Interviewer: A helical glutamate on RaiA, the ribosome-associated translation inhibitor from Flavobacteriales, meets both the framework and the CDR3 loop of our nanobody.

The target sequence is: MQMQIHSIHFDADARLLEFVEHKVGKLNTFHDQIISCEVFLRVEKSDDRDNKVSEVKIHVPGADFFAKRKAPSFEAGIDEVVEAIRRQIRKQKTARLATA

The starting binder is: ELQLVESGGGLVQAGGSLTVSCAASGFALSSGMSGWSRQAPGKERELVAAINSDGSTYYADTVKGRFTISRDNAKNTLYLQMNSLKPEDTAMYYCAKTLYSGHLVKRYWGQGTQVTVSG

Backbone model:
Amino acid sequence: MQMQIHSIHFDADARLLEFVEHKVGKLNTFHDQIISCEVFLRVEKSDDRDNKVSEVKIHVPGADFFAKRKAPSFEAGIDEVVEAIRRQIRKQKTARLATA
Amino acid sequence: ELQLVESGGGLVQAGGSLTVSCAASGFALSSGMSGWSRQAPGKERELVAAINSDGSTYYADTVKGRFTISRDNAKNTLYLQMNSLKPEDTAMYYCAKTLYSGHLVKRYWGQGTQVTVSG
Repeated sequence: MQMQIHSIHFDADARLLEFVEHKVGKLNTFHDQIISCEVFLRVEKSDDRDNKVSEVKIHVPGADFFAKRKAPSFEAGIDEVVEAIRRQIRKQKTARLATA
Repeated sequence: ELQLVESGGGLVQAGGSLTVSCAASGFALSSGMSGWSRQAPGKERELVAAINSDGSTYYADTVKGRFTISRDNAKNTLYLQMNSLKPEDTAMYYCAKTLYSGHLVKRYWGQGTQVTVSG
């Protein structure tokens, strides 16, 4: 799986990058044909505590999966995004079995 | 063309010291962030230390006070001085480089150098 990480309006530090690589990389355990992955980490200028935006796009043969979340931290946002994409993968697998 | 080559690993007794090195080519270590991560058998890779372009440093709690990261910009080489080594420090040690191109984060890894602490 090729992974591209974008940090927008901040420079992601090594701890955050290794967390993202680890958590998003676990999607390979739910789908063994992930071609590529794009991760977008962005800080919004806001008085809101939930000003960290985490977005992941996954490309597999025949489908794309996408989730985006706002949270007080990128770590919390990435956890939510990964779970959302995991659910999409499970739903597609169920749909493919029903139509096969 | 961008390369990171680790060296200096080996077998050392508990309580001993060792320095590992990472020679960089194809880019300047002074730009962006550089660091060391390690992976022990059966464990996930963990960040050990990092040094930013401005010279500020980070250390994992498990190595604070024992390990020192440094950079020689003239030799384009990153170092990790490891003192008071423990058997739990046994791992493959990887040099890592992070570069920022606009918003894109580019991460580069060496092949690793083995450090084995006996006793």

What surrounds that glutamate?

Designer: Target Glu18 shares a helix with Ala14, Arg15, Leu17 and Glu21. Nearby are a loop carrying Asp11 and Asp13, and a strand whose Ile5 and Ser7 pair with the binder's CDR3 backbone. All structures and outcomes here are computed and would need confirming by experiment. Each design is compared with the template, meaning the best binder so far.

Interviewer: True or false: Arg107Ser strengthens binding to the target.

Designer: False; predicted binding gets much weaker. In CDR3, Arg107 rests against target Leu17 and forms salt bridges with Glu18 and Glu21. Serine is short and uncharged, so it probably does neither job, and no reliable binding arrangement emerges.

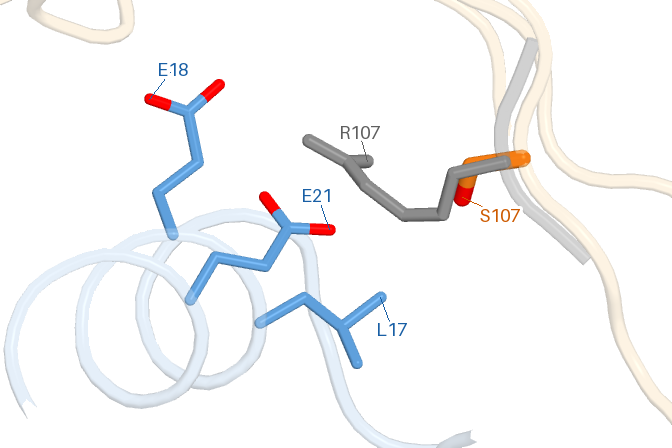
Arg107Ser overlaid on the template's pose, with the old side chain gray, the new one orange, and target Leu17, Glu18 and Glu21 blue. Each close-up shows one of several predicted models, with close polar atoms joined by dashes; the discussion ignores those that don't recur across predictions.

Interviewer: Does Val105Leu/Arg107Leu compromise recognition of the target?

Designer: Yes, predicted recognition is compromised. Binder Val105 pairs its backbone with target Ile5 and nestles against Ile5 and Leu17. The variant cannot be placed confidently. Losing the charge at 107 may matter, but the substitutions' effects cannot be separated.

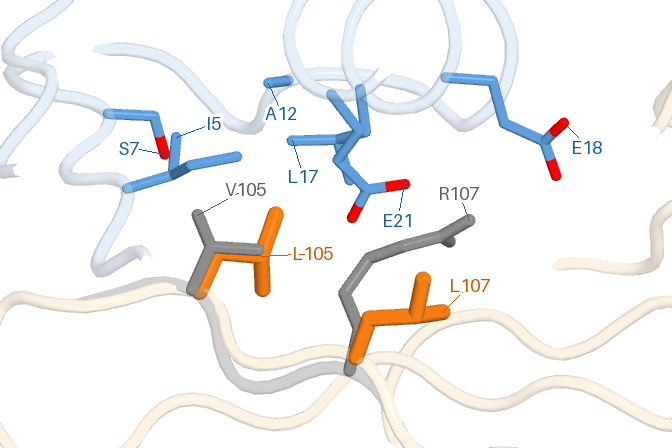
Val105Leu/Arg107Leu overlaid on the template's pose, near target Ile5, Leu17, Glu18 and Glu21.

Interviewer: Does Tyr58Gln/Tyr100Trp make this a weaker binder?

Designer: No, predicted binding is essentially unchanged, and the template stays. In CDR2, Tyr58 leans on target Arg15, which glutamine only grazes. In CDR3, Tyr100 touches target Asp11 and hydrogen-bonds to the Ala12 backbone, whereas tryptophan bonds to Ser7. Binder Arg107 also settles against target Glu21, so gains may offset losses.

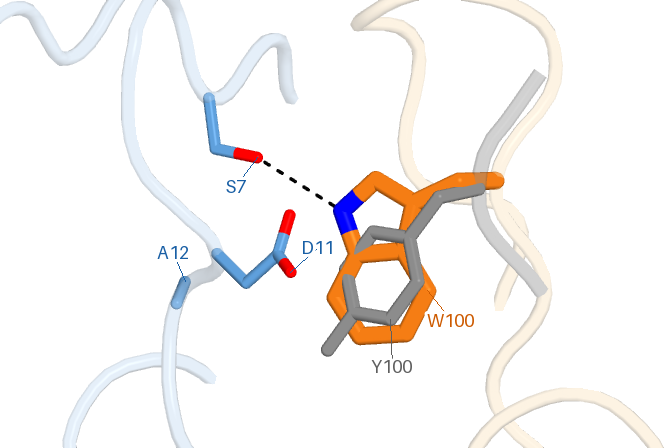
Tyr100Trp beside target Ser7, Asp11 and Ala12.

Interviewer: Where does Tyr100Leu stand relative to the template?

Designer: Behind it in predicted binding. Leucine's side chain cannot replace tyrosine's hydrogen bond to target Ala12, which may contribute, although the new contacts are uncertain.

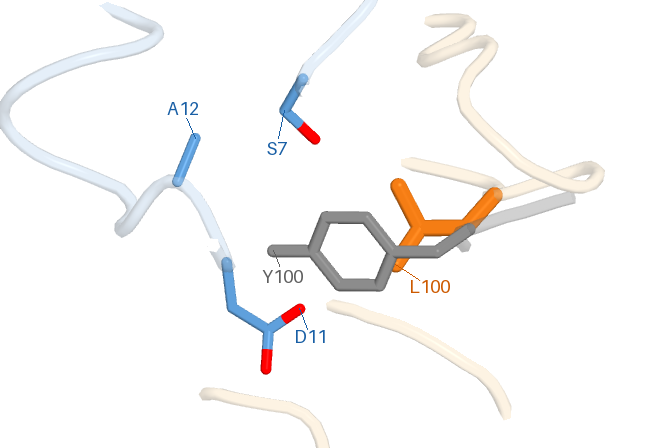
Tyr100Leu with target Ser7, Asp11 and Ala12.

Interviewer: What is your best estimate: does Tyr58Arg/Arg107Phe strengthen, weaken or preserve binding?

Designer: It weakens it greatly, by this estimate, leaving no dependable pose. Phenylalanine cannot form salt bridges with the target's glutamates, and arginine at 58 might repel target Arg15. Either could contribute.

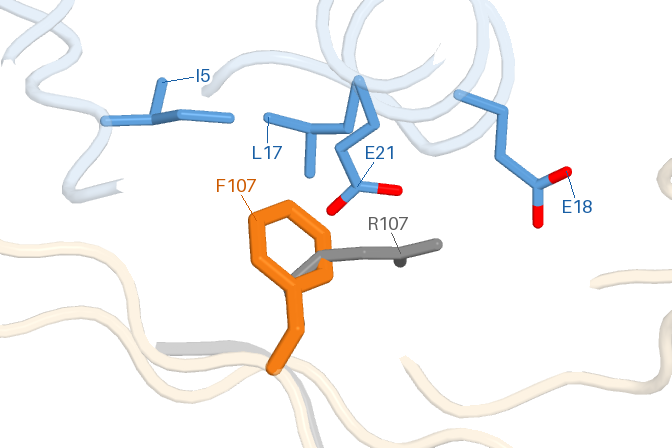
Arg107Phe overlaid on the template's pose, near target Ile5, Leu17, Glu18 and Glu21.

Interviewer: For binding, is His103Arg an upgrade or a downgrade?

Designer: A predicted downgrade. In CDR3, His103 pairs backbone to backbone with target Ser7 and lies against Ile8. Arginine could in principle do the same, and without a trustworthy pose, the contacts don't explain the decline.

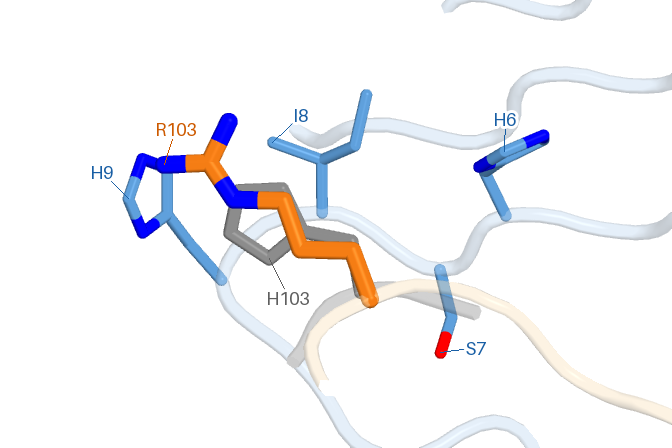
His103Arg beside target His6, Ser7, Ile8 and His9.

Interviewer: True or false: His103Ser strengthens binding.

Designer: False; computed binding is about the same, so His103 stays. Serine keeps the backbone pairing with target Ser7 and the contact with Ile8, and adds a hydrogen bond to His6. The binder's histidine ring seems dispensable, and an extra bond need not bring a benefit.

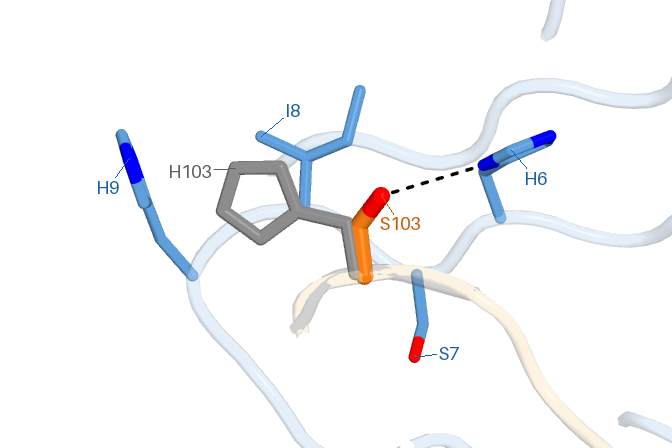
His103Ser beside target His6, Ser7, Ile8 and His9.

Interviewer: Does Arg107Tyr compromise recognition?

Designer: Yes, severely, in the prediction, and its placement is unresolved. An aromatic ring might cover target Leu17, but it offers Glu18 and Glu21 no positive charge.

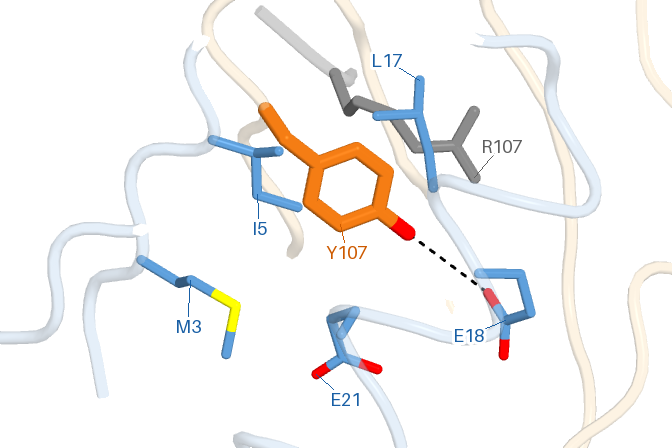
Arg107Tyr among target Met3, Ile5, Leu17, Glu18 and Glu21.

Interviewer: Does Tyr100Phe/Val105Lys make this a weaker binder?

Designer: Yes, it is expected to be far weaker. Phenylalanine lacks tyrosine's hydroxyl, the likely partner of the target's Ala12 backbone, while lysine brings charge to where valine meets hydrophobic Ile5 and Leu17. Both are plausible costs, but there is no reliable structure to consult.

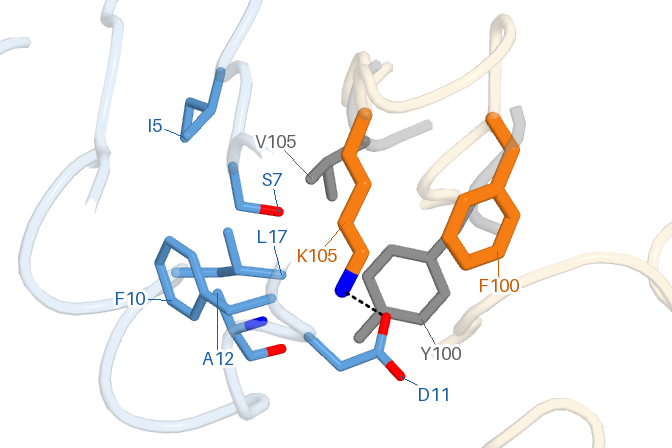
Tyr100Phe/Val105Lys near target Ile5, Asp11, Ala12 and Leu17.

Interviewer: Where does Arg107Lys stand against the template?

Designer: Behind it in predicted binding, though less so than serine or tyrosine there. Its pose is uncertain. Keeping the charge probably helps, but arginine's longer reach and broad guanidinium group may better span target Glu18 and Glu21.

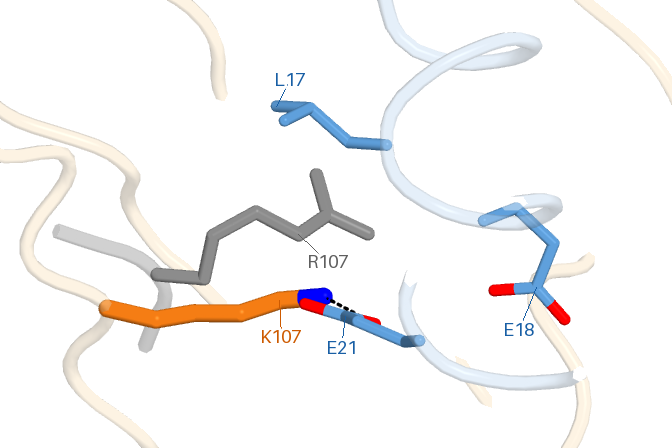
Arg107Lys facing target Leu17, Glu18 and Glu21.

Interviewer: Would you estimate that Tyr100Ala strengthens, weakens or preserves binding?

Designer: Weakens, by this estimate. No convincing pose emerges, and a methyl group is presumably too short to replace tyrosine's contacts with target Asp11 and Ala12.

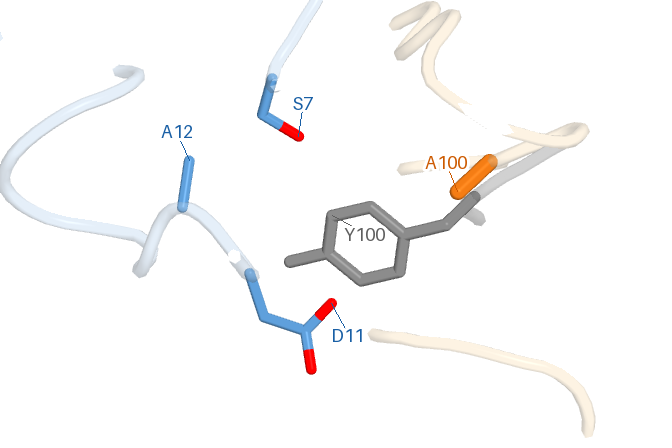
Tyr100Ala near target Ser7, Asp11 and Ala12.

Interviewer: Is Tyr100Lys an upgrade or a downgrade for binding?

Designer: A predicted upgrade, and it becomes the template. Lysine gives up the bond to target Ala12 but forms a salt bridge with Asp11, which tyrosine merely rests against. It also lies along target Ser7, hydrogen-bonding to its side chain and to the backbones of Ser7 and Phe10. A flexible, positively charged donor seems to suit this acidic loop.

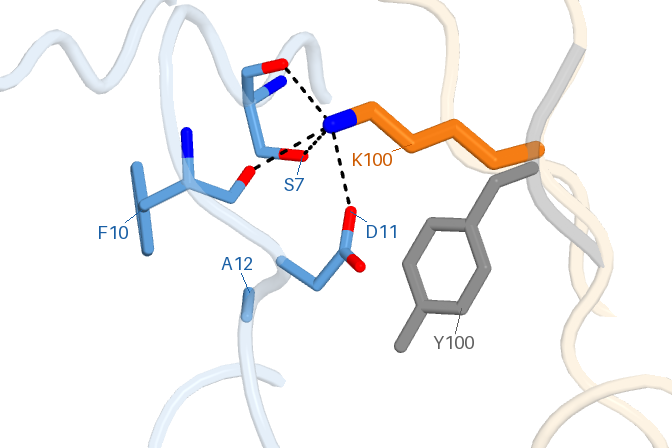
Tyr100Lys with target Ser7, Phe10, Asp11 and Ala12.

Interviewer: True or false: Lys100Arg/Arg107Leu strengthens binding.

Designer: False; modelled binding gets far weaker, with no credible pose. Leucine cannot keep the salt bridges to target Glu18 and Glu21, and arginine may fit lysine's niche poorly, though this pair cannot establish that.

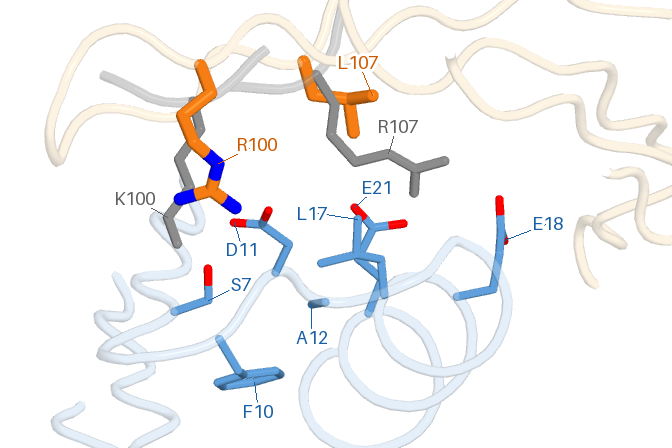
Lys100Arg/Arg107Leu overlaid on the template's pose, near target Ser7, Asp11, Glu18 and Glu21.

Interviewer: Does Met33Gln/Thr98Val compromise recognition?

Designer: No, predicted recognition improves greatly, and both join Lys100 in the template. In CDR1, Met33 touches target Asp13 and Ala14; glutamine keeps the Asp13 contact and hydrogen-bonds to the Ala14 backbone. In CDR3, Thr98 scarcely reaches target Leu17, whereas valine sits against Ala14 and Leu17. Trading a hydroxyl for a methyl plausibly suits that nonpolar patch, but neither substitution can take sole credit.

Elsewhere, binder Arg107 gains packing against target Ala14 and Glu18, and binder Leu47 trades packing for a backbone hydrogen bond to Glu18. Binder Ser37 loses its bond to that glutamate, and binder Leu104 leaves target His6.

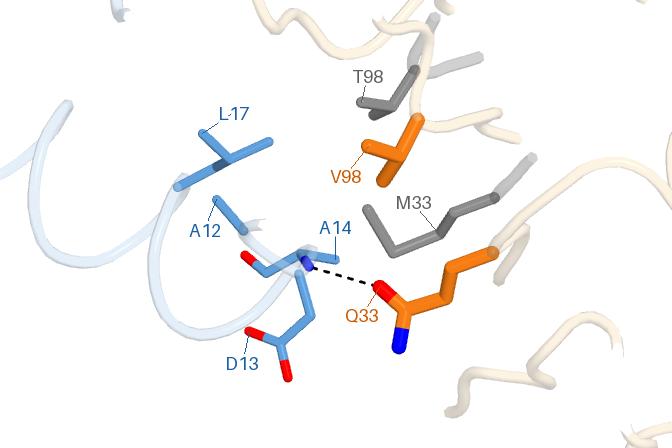
Met33Gln/Thr98Val with target Ala12, Asp13, Ala14 and Leu17.

Interviewer: Does Leu104Phe/Arg107His make this a weaker binder?

Designer: Yes, much weaker, as modelled. The template's Leu104, in CDR3, touches target Gln4, but the variant's contacts are unclear. Histidine is shorter than arginine and mostly neutral, so lost salt bridges are a likely cost; phenylalanine's share is unknown.

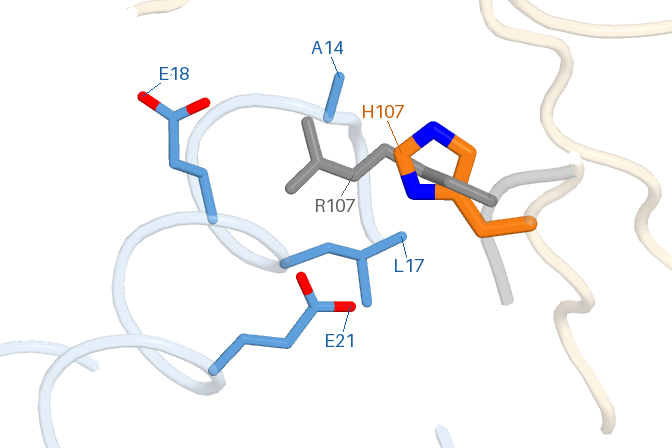
Arg107His overlaid on the template's pose, near target Ala14, Leu17, Glu18 and Glu21.

Interviewer: Where does His103Arg/Arg107Leu stand relative to the template?

Designer: Behind it in computed binding. Arg103 keeps histidine's contacts with target Ser7 and Ile8. Leu107 still covers target Ala14, Leu17 and Glu18, but without salt bridges. Binder Ser37 regains its bond to target Glu18, while Lys100 loses its bonds to target Ser7. Packing alone at 107 may be insufficient, although His103Arg also does harm by itself in an earlier design.

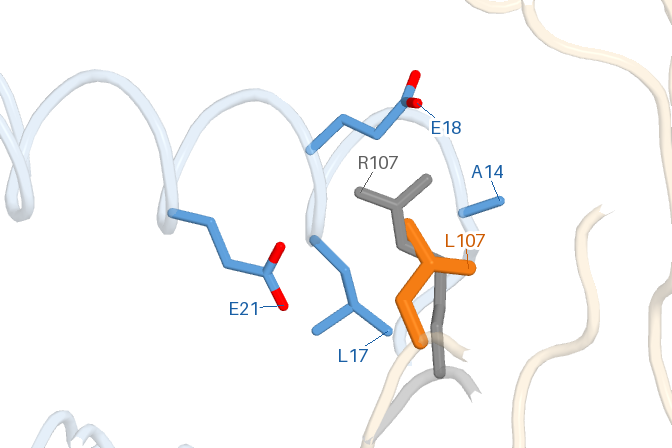
Arg107Leu against target Ala14, Leu17, Glu18 and Glu21.

Interviewer: By your best estimate, does His103Pro/Val105Ile strengthen, weaken or preserve binding?

Designer: It weakens it sharply, by this estimate. Both positions keep backbone bonds to the target strand, but proline loses target Ile8, and isoleucine packs against Ser7 and Ala12 instead of Ile5, retaining Leu17. Binder Lys100 loses its bond to the target's Ser7 backbone, Arg107 leaves target Ala14, and Leu104 regains target His6. Proline's rigidity or isoleucine's bulk may be shifting the loop.

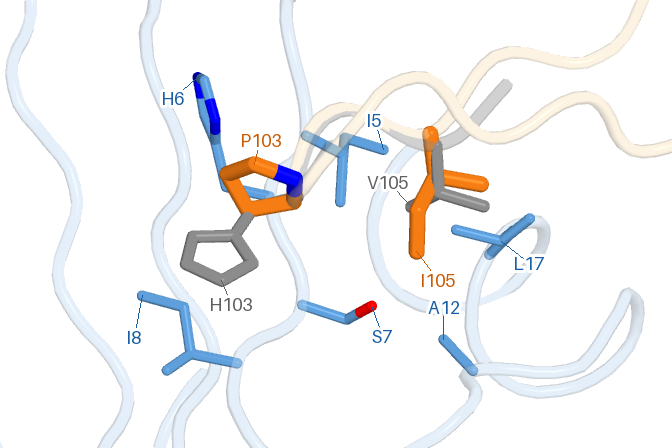
His103Pro/Val105Ile along target Ile5, Ser7, Ile8, Ala12 and Leu17.

Interviewer: For binding, is Leu104Ile an upgrade or a downgrade?

Designer: Neither; it is a predicted sideways move, and Leu104 stays. Isoleucine keeps the contact with target Gln4 and also reaches His6, suggesting that this position tolerates a similar aliphatic side chain.

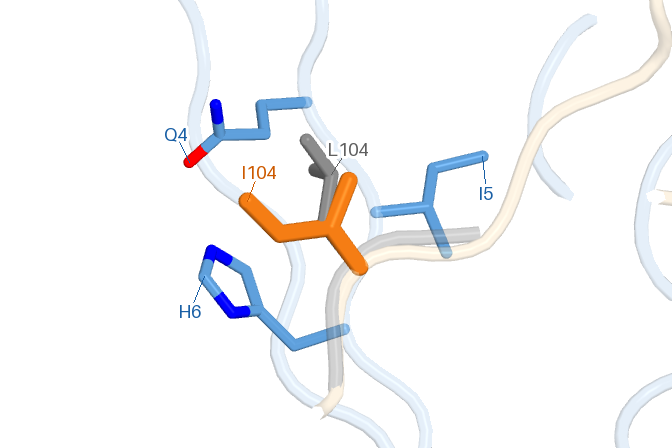
Leu104Ile beside target Gln4, Ile5 and His6.

Interviewer: Which design is best overall?

Designer: Met33Gln/Thr98Val/Tyr100Lys, which has a confidently modelled interface and is predicted to bind far better than the start.

Its sequence is: ELQLVESGGGLVQAGGSLTVSCAASGFALSSGQSGWSRQAPGKERELVAAINSDGSTYYADTVKGRFTISRDNAKNTLYLQMNSLKPEDTAMYYCAKVLKSGHLVKRYWGQGTQVTVSG

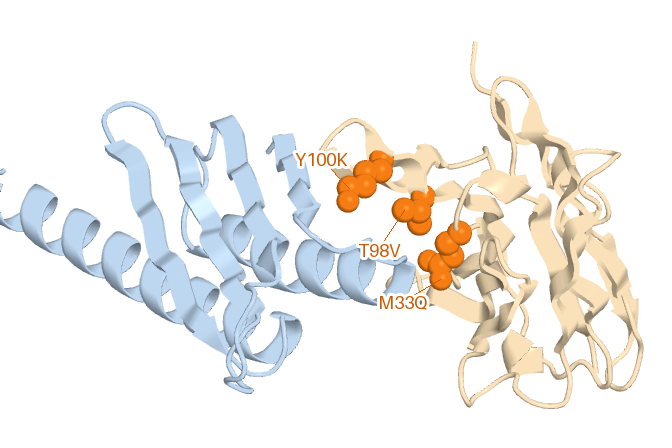
The whole complex, target pale blue and binder pale orange, with the Met33Gln, Thr98Val and Tyr100Lys side chains as orange spheres.

Interviewer: What does this target want from a binder?

Designer: The predictions favor positive charges at particular sites: binder Arg107 across target Glu18 and Glu21, and binder Lys100 between target Asp11 and Ser7. They favor compact nonpolar side chains around target Leu17, supplied by binder Val105 and Val98, and binder Gln33 bonding to the target's Ala14 backbone, though Gln33 and Val98 are supported only as a pair.

Binder positions 103 and 105 should keep their backbone pairing with the target strand, with serine tolerated at 103 and isoleucine at 104. The predictions argue against replacing Arg107, even with lysine, against leucine or alanine at 100, and against arginine at 103. Proline at 103 and larger or charged residues at 105 also look risky, though they appear only alongside other substitutions.